# Swapping side chains on a minibinder for an L7Ae-family protein

Our target was an L7Ae/L30e/S12e/Gadd45 family ribosomal protein from Paracholeplasma, or possibly one domain of it.

Target sequence: MPSRLGLAKAAGKIKAGTDFTVEAIRNKEAKLVFLASDASANTKKRVLDKASFYEVQVLELFDTETLSRAVGRTNIKALALTDQGFANMFKK

Starting binder sequence: SRSREERLRAAKAYIEAYAAGLDPAGRVKLKEMPGVTEEDVEAALAEFAGQLSPEKLNDIRDDLLDKVDQANQ

Every structure and every effect on binding described here was computed, and none was measured.

## 1. Asp59 to Gly and Lys67 to Arg

We began on the binder's third helix, with the starting design as the current lead. Asp59 rested against the target's Asn42 and hydrogen-bonded to its backbone and to Ser40, while Lys67 formed a salt bridge with the target's Asp19. These became glycine and arginine.

The design was predicted to bind far worse, and no reliable bound arrangement emerged. Arginine keeps the positive charge, whereas glycine gives up the side chain and tends to loosen a helix. That made glycine the likelier culprit, though the pair could not be separated.

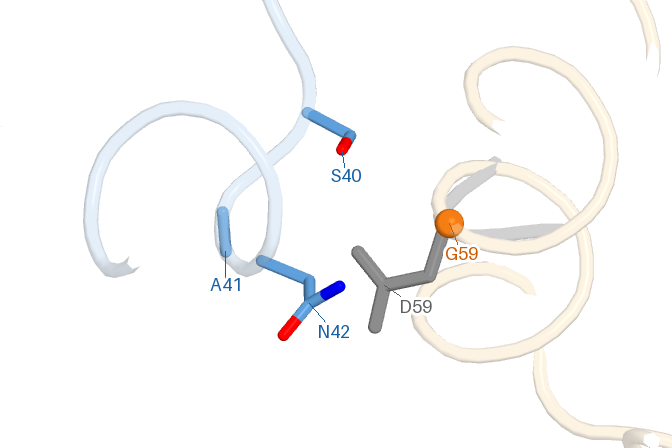
Asp59 to Gly, laid onto the earlier pose near the target's Ser40 and Asn42, with the old side chain in gray, the new residue in orange and target residues in blue. Dashes in these pictures mark polar contacts in a single prediction; the discussion ignores those that don't recur across predictions.

## 2. Asp62 to Ser and Asp69 to Arg

The binder's Asp62 hydrogen-bonded to the target's Ser40 and Thr43 and formed a salt bridge with its Lys77. Farther along the helix, Asp69 paired with the target's Arg73. This design put serine at 62 and arginine at 69.

The modelled interface deteriorated sharply, leaving the binder's placement uncertain. Serine cannot form a salt bridge, and the new arginine would have faced another positive charge, so either swap could have done the damage.

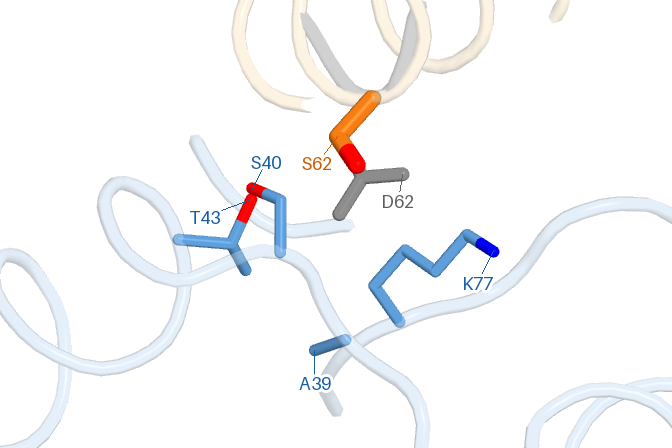
Asp62 to Ser, laid onto the earlier pose beside the target's Ser40, Thr43 and Lys77.

## 3. Asp59 to Met

What about changing position 59 alone? Methionine replaced the binder aspartate that hydrogen-bonded to the target's Ser40 and the backbone of Asn42.

This swap was predicted to weaken binding greatly, and it gave no dependable complex. A long, greasy side chain was probably a poor substitute for a short, charged one against this polar patch.

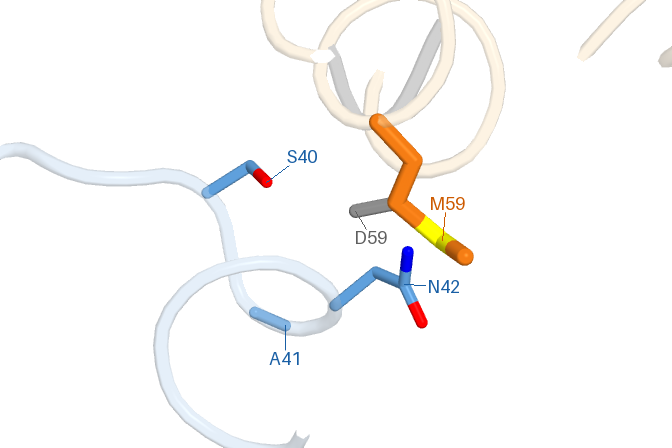
Asp59 to Met, laid onto the earlier pose by the target's Ser40, Ala41 and Asn42.

## 4. Asp66 to Trp and Asp69 to Ser

The binder's Asp66 sat against the target's Thr18 and hydrogen-bonded to the backbone of Thr18 and Asp19, despite lying near Asp19's negative charge. It became tryptophan, and Asp69, the partner of the target's Arg73, became serine.

The pair came out far behind in the prediction, with no trustworthy docking. Backbone NH groups make good partners for a carboxylate, and a bulky indole could hardly have filled that role. The loss of the salt bridge at 69 may also have contributed.

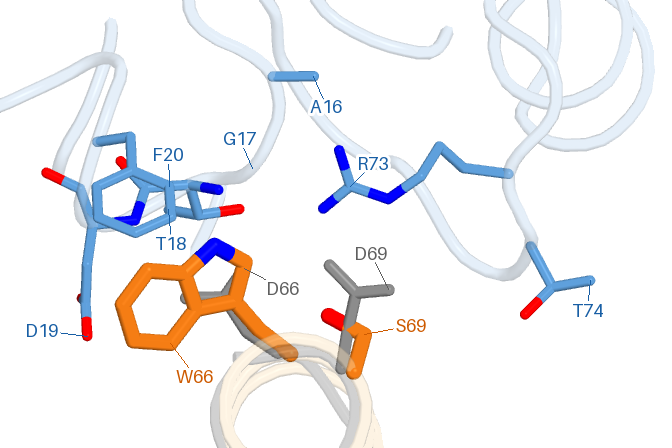
Asp66 to Trp and Asp69 to Ser, laid onto the earlier pose near the target's Thr18, Asp19 and Arg73.

## 5. Pro24 to Ala and Ala25 to Asp

Next we came to a binder loop, where neither Pro24 nor Ala25 made steady contact with the target. They became alanine and aspartate.

This design was predicted to bind better, and it became the current lead, with both swaps carried forward. Neither new residue touched the target consistently, so direct contacts did not explain the gain. Elsewhere, the binder's Asp63 no longer lay close to the target's Asp19. A change in the loop may have eased that repulsion indirectly.

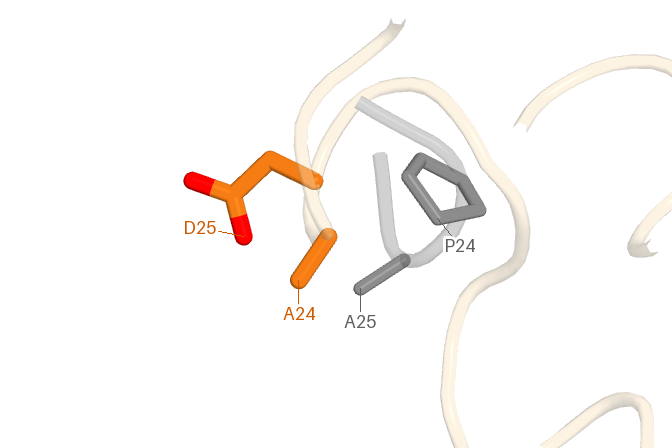
Pro24 to Ala and Ala25 to Asp, with the old binder laid onto the new pose and no target residue near enough to draw.

## 6. Asp62 to Tyr and Gln70 to Asn

Here tyrosine replaced the binder's Asp62, which engaged the target's Ser40, Thr43 and Lys77. Asparagine replaced Gln70, which hydrogen-bonded to the target's Asp19 and leaned on Asp19 and Phe20.

Binding was predicted to weaken severely, and the binder found no convincing position. Tyrosine brought bulk and no charge to a site that had held a small anion, while asparagine may have been too short to reach glutamine's partners.

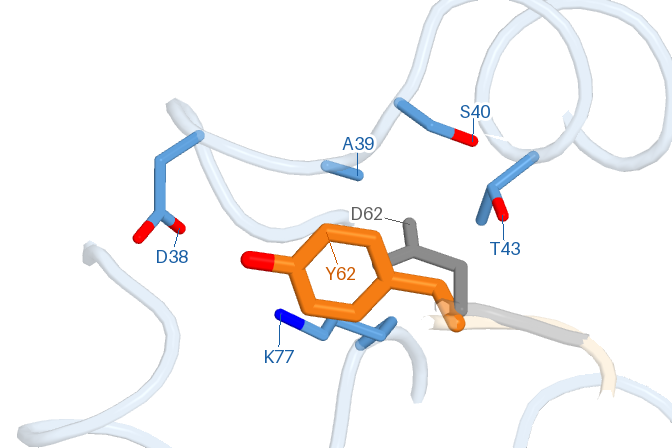
Asp62 to Tyr, laid onto the earlier pose among the target's Ser40, Thr43 and Lys77.

## 7. Asp66 to Trp and Asp69 to Ala

Tryptophan again replaced the binder's Asp66, which held the target's backbone at Thr18 and Asp19. This time Asp69, paired with the target's Arg73, became alanine.

Against the current lead, the design was predicted to bind much worse, and its placement was unreliable. Alanine suits a helix better than serine does, yet the result resembled design 4. The shared tryptophan was a natural suspect, although both designs also removed the charge at 69.

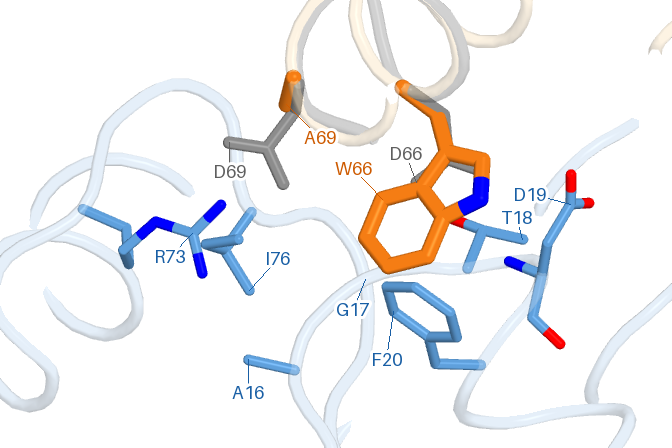
Asp66 to Trp and Asp69 to Ala, laid onto the earlier pose near the target's Thr18, Asp19 and Arg73.

## 8. Asp59 to Gln and Asp63 to Asn

Now two binder acids became amides. Asp59, bonded to the target's Ser40 and Asn42, became glutamine, and Asp63, which only grazed the target's Arg46, became asparagine.

The modelled interface deteriorated badly, and no clear binding mode remained. Both amides could still hydrogen-bond, so polarity alone was apparently not enough. The lost charges or the extra length at 59 may have mattered.

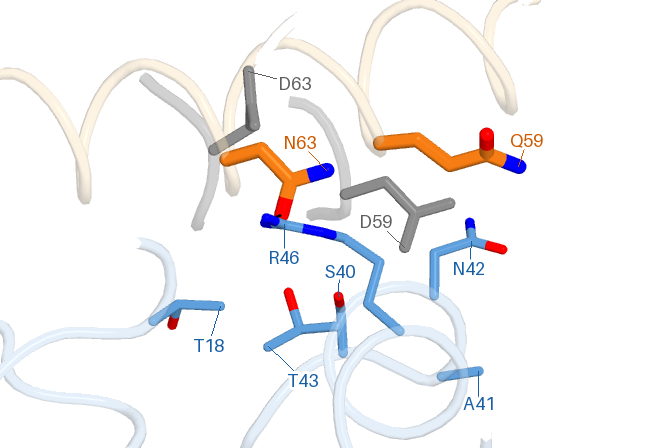
Asp59 to Gln and Asp63 to Asn near the target's Ser40, Asn42, Thr43 and Arg46.

## 9. Asp59 to Asn and Lys67 to His

Asparagine offered nearly the same shape as the binder's Asp59 against the target's Ser40 and Asn42. Alongside that swap, histidine replaced Lys67, the salt-bridge partner of the target's Asp19.

In the prediction, this design came out far behind and could not be placed with confidence. Every replacement of Asp59 had removed its charge and fared poorly, which suggested that the carboxylate mattered. But histidine is shorter than lysine and mostly neutral, so it could also have been responsible.

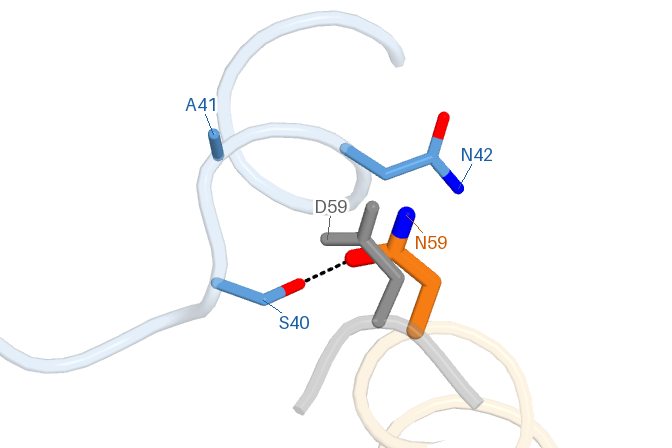
Asp59 to Asn beside the target's Ser40, Ala41 and Asn42.

## 10. Asp69 to Glu and Gln73 to Glu

The binder's Asp69 paired with the target's Arg73, and the binder's terminal Gln73 rested on the target's Phe20. Both became glutamate.

The design was predicted to bind worse. Yet both glutamates formed salt bridges with the target's Arg73, and Glu69 added hydrogen bonds to that residue's backbone and to Thr74. Meanwhile, the contact from binder position 73 to Phe20 disappeared, and the binder's Asp63 moved back near the target's Asp19. Exposed salt bridges often gain little over water, and these may not have covered the costs.

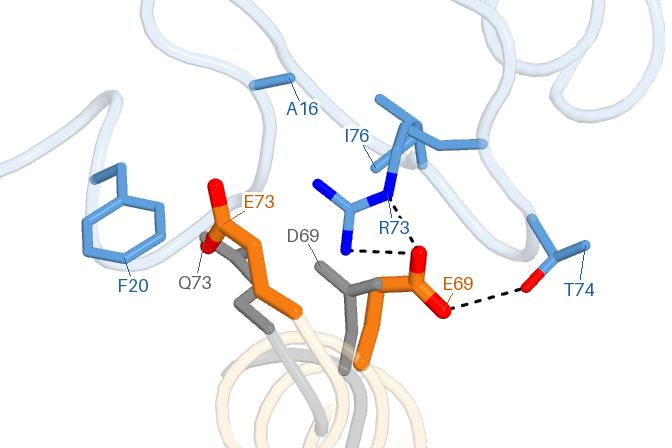
Asp69 to Glu and Gln73 to Glu near the target's Phe20, Arg73 and Thr74.

## 11. Ala24 to Phe and Asp62 to Glu

In the binder's loop, Ala24 had no steady target partner and became phenylalanine. Asp62, set among the target's Ser40, Thr43 and Lys77, became glutamate.

Together the swaps were predicted to weaken binding drastically, with no credible complex to inspect. Glutamate kept the charge, so the site may have needed aspartate's short reach as well. That would fit the serine and tyrosine results, but phenylalanine could also have disturbed the loop.

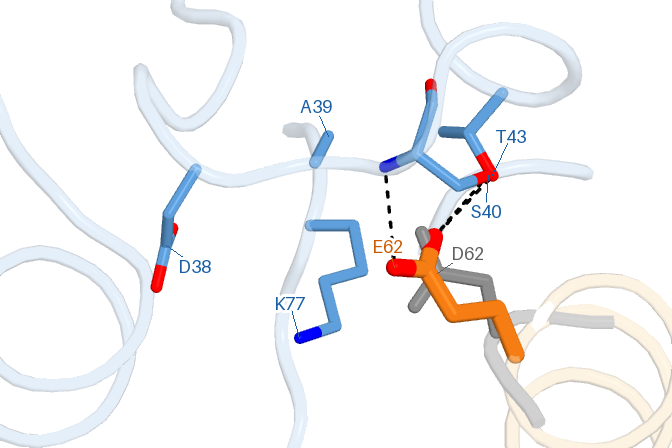
Asp62 to Glu beside the target's Ser40, Thr43 and Lys77.

## 12. Met33 to Phe

Phenylalanine replaced the binder's Met33, a loop residue with no lasting target contact.

Predicted binding stayed about the same, and the current lead was retained. The ring made no steady contact either, so trading one hydrophobic side chain for another here seemed to matter little.

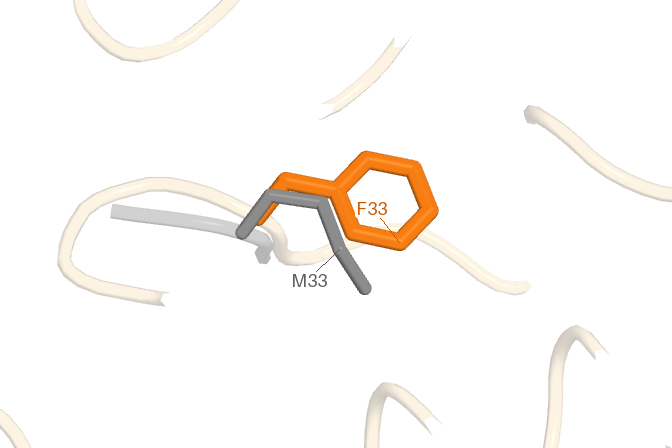
Met33 to Phe, with no target residue near enough to draw.

## 13. Asn58 to Gln

On the third helix, the binder's Asn58 just brushed the target's Ser40. Glutamine lengthened it by one carbon.

The modelled interface deteriorated. Gln58 did settle against Ser40, but the binder's Asp63 again lay close to the target's Asp19. Perhaps the longer side chain nudged the helix toward that repulsion, which had also appeared in design 10.

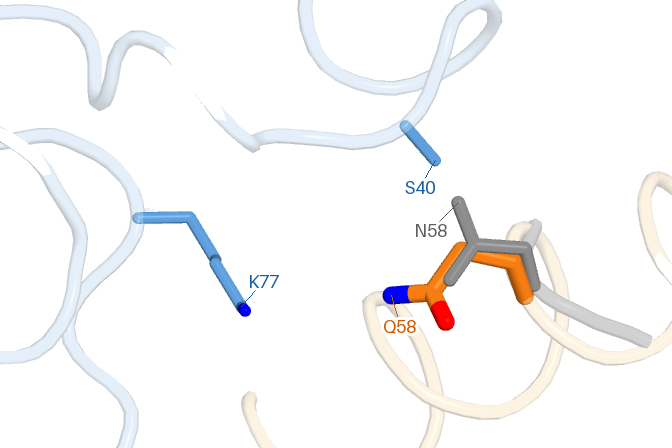
Asn58 to Gln near the target's Ser40 and Lys77.

## 14. Pro34 to Ile and Asp69 to Asn

The binder's Pro34, in a loop without steady target contact, became isoleucine. Asp69, with its salt bridge to the target's Arg73, became asparagine.

This pair came out ahead in the prediction and was carried forward as the current lead. Asn69 gave up the salt bridge and hydrogen-bonded to the backbone of the target's Thr74, while Ile34 stayed out of steady contact. An amide can donate a hydrogen bond to a backbone carbonyl, which may have suited this spot, though neither swap could be credited alone. The salt bridge was evidently dispensable, strengthening the case against Trp66 in designs 4 and 7.

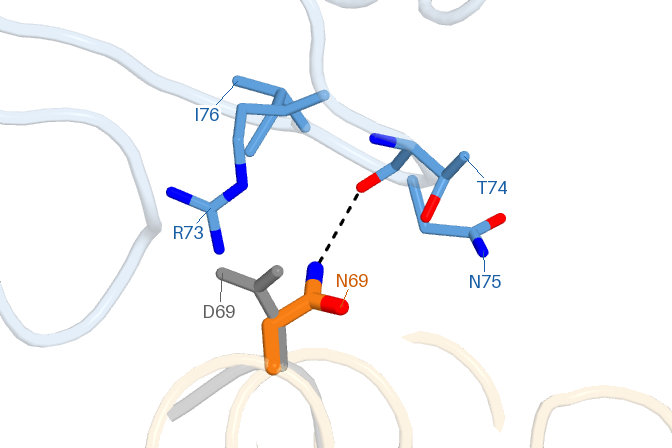
Asp69 to Asn near the target's Arg73, Thr74 and Asn75.

## 15. Glu32 to Asp

Glu32 was another binder loop residue without a steady partner on the target. Aspartate shortened it while keeping its charge.

The swap was predicted to strengthen binding, and this design became the current lead. Asp32 made no steady contact itself, but the binder shifted on the target. Its Asp25 now hydrogen-bonded to the target's Asn42, at the price of approaching Asp19, and its Tyr18 traded a hydrogen bond to Asn42 for packing against it. Hydrogen bonds from the binder's Glu38 to the target's Asn75 and from Asp59 to the target's Ser40 were lost. The gain presumably came from the new seating, although the contacts did not reveal why this swap caused it.

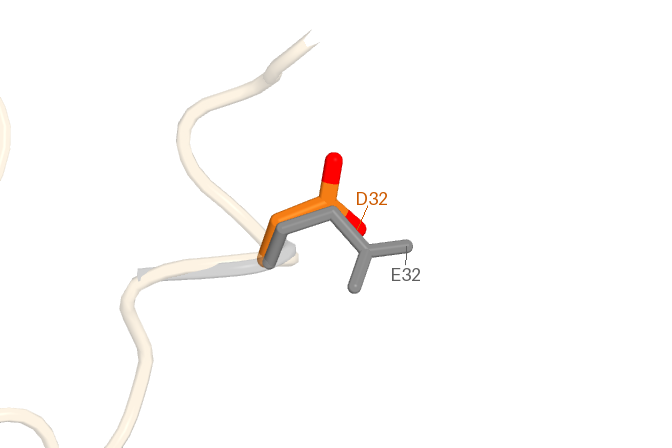
Glu32 to Asp, with the old binder laid onto the new pose and no target residue near enough to draw.

## 16. Tyr14 to Asn and Leu65 to Tyr

On the binder's first helix, Tyr14 lightly touched the target's Asn42, and on the third, Leu65 skimmed the target's Asn75. They became asparagine and tyrosine, respectively.

The design was predicted to bind far worse. Tyr65 pressed against Asn75, Asn14 had no steady contact, and the binder shifted again. Its Glu38 hydrogen-bonded to the target's Thr74 and Asn75, and Asp59 regained its bond to Ser40, but Tyr18's packing and Asp25's hydrogen bond on the target's Asn42 disappeared. Removing one ring and adding another may have undone the favorable seating.

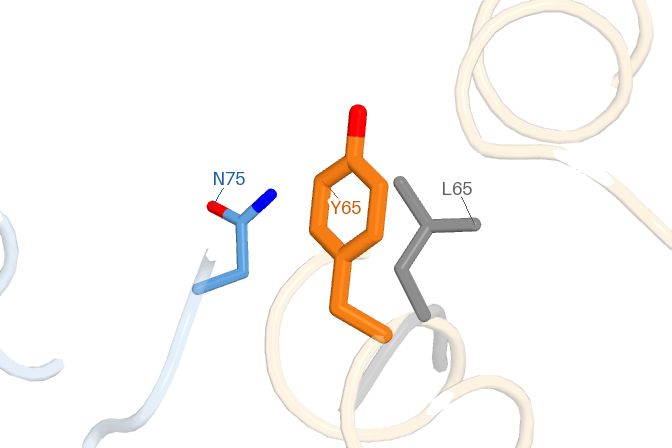
Leu65 to Tyr beside the target's Asn75.

## What this target wants from a binder

The best design overall was design 15, which combined Pro24 to Ala, Ala25 to Asp, Glu32 to Asp, Pro34 to Ile and Asp69 to Asn. It was predicted to bind far better than the starting design, with a confidently modelled interface.

Final binder sequence: SRSREERLRAAKAYIEAYAAGLDADGRVKLKDMIGVTEEDVEAALAEFAGQLSPEKLNDIRDDLLDKVNQANQ

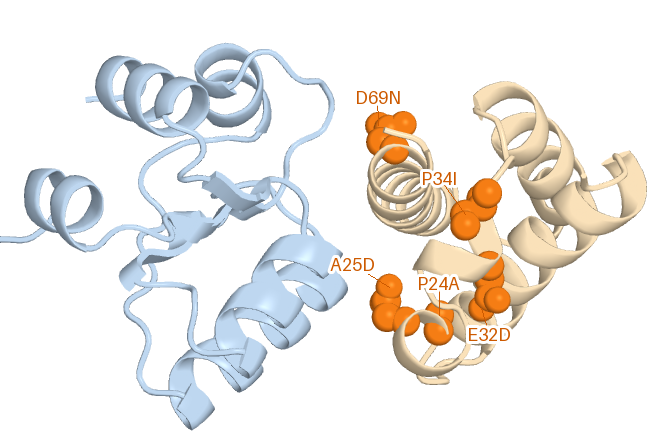
The whole final complex, with the target in pale blue, the binder in pale orange and the side chains that differ from the start as orange spheres.

The predictions favored short acidic side chains along the binder's third helix. In the final model, Asp59 rested on the target's Ser40, Asp62 paired with Lys77, Asp63 hydrogen-bonded to Ser40, Asn42 and Thr43, and Asp66 held the side chain and backbone of Thr18. Every design that replaced one of these fared far worse, although only position 59 was changed alone.

Around the target's Asp19 and Phe20, the favored design used longer side chains: Lys67 for a salt bridge, Gln70 for packing and backbone hydrogen bonds, and Gln73 and Leu30 to cover the aromatic ring. A neutral amide served at binder position 69. The binder's Tyr18 and Asp25 met the target's Asn42, with Asp25 also forming a salt bridge to Arg46.

The predictions argued against bulky or uncharged replacements for the helix's aspartates at 59, 62, 63 and 66, and against adding contacts for their own sake. Bringing Asp63 near the target's Asp19 accompanied poorer results, though the best design tolerated Asp25 there. Above all, the predictions favored preserving the polar face of the helix while varying the loops, since every improvement included a loop swap at a position with no steady target contact at the time.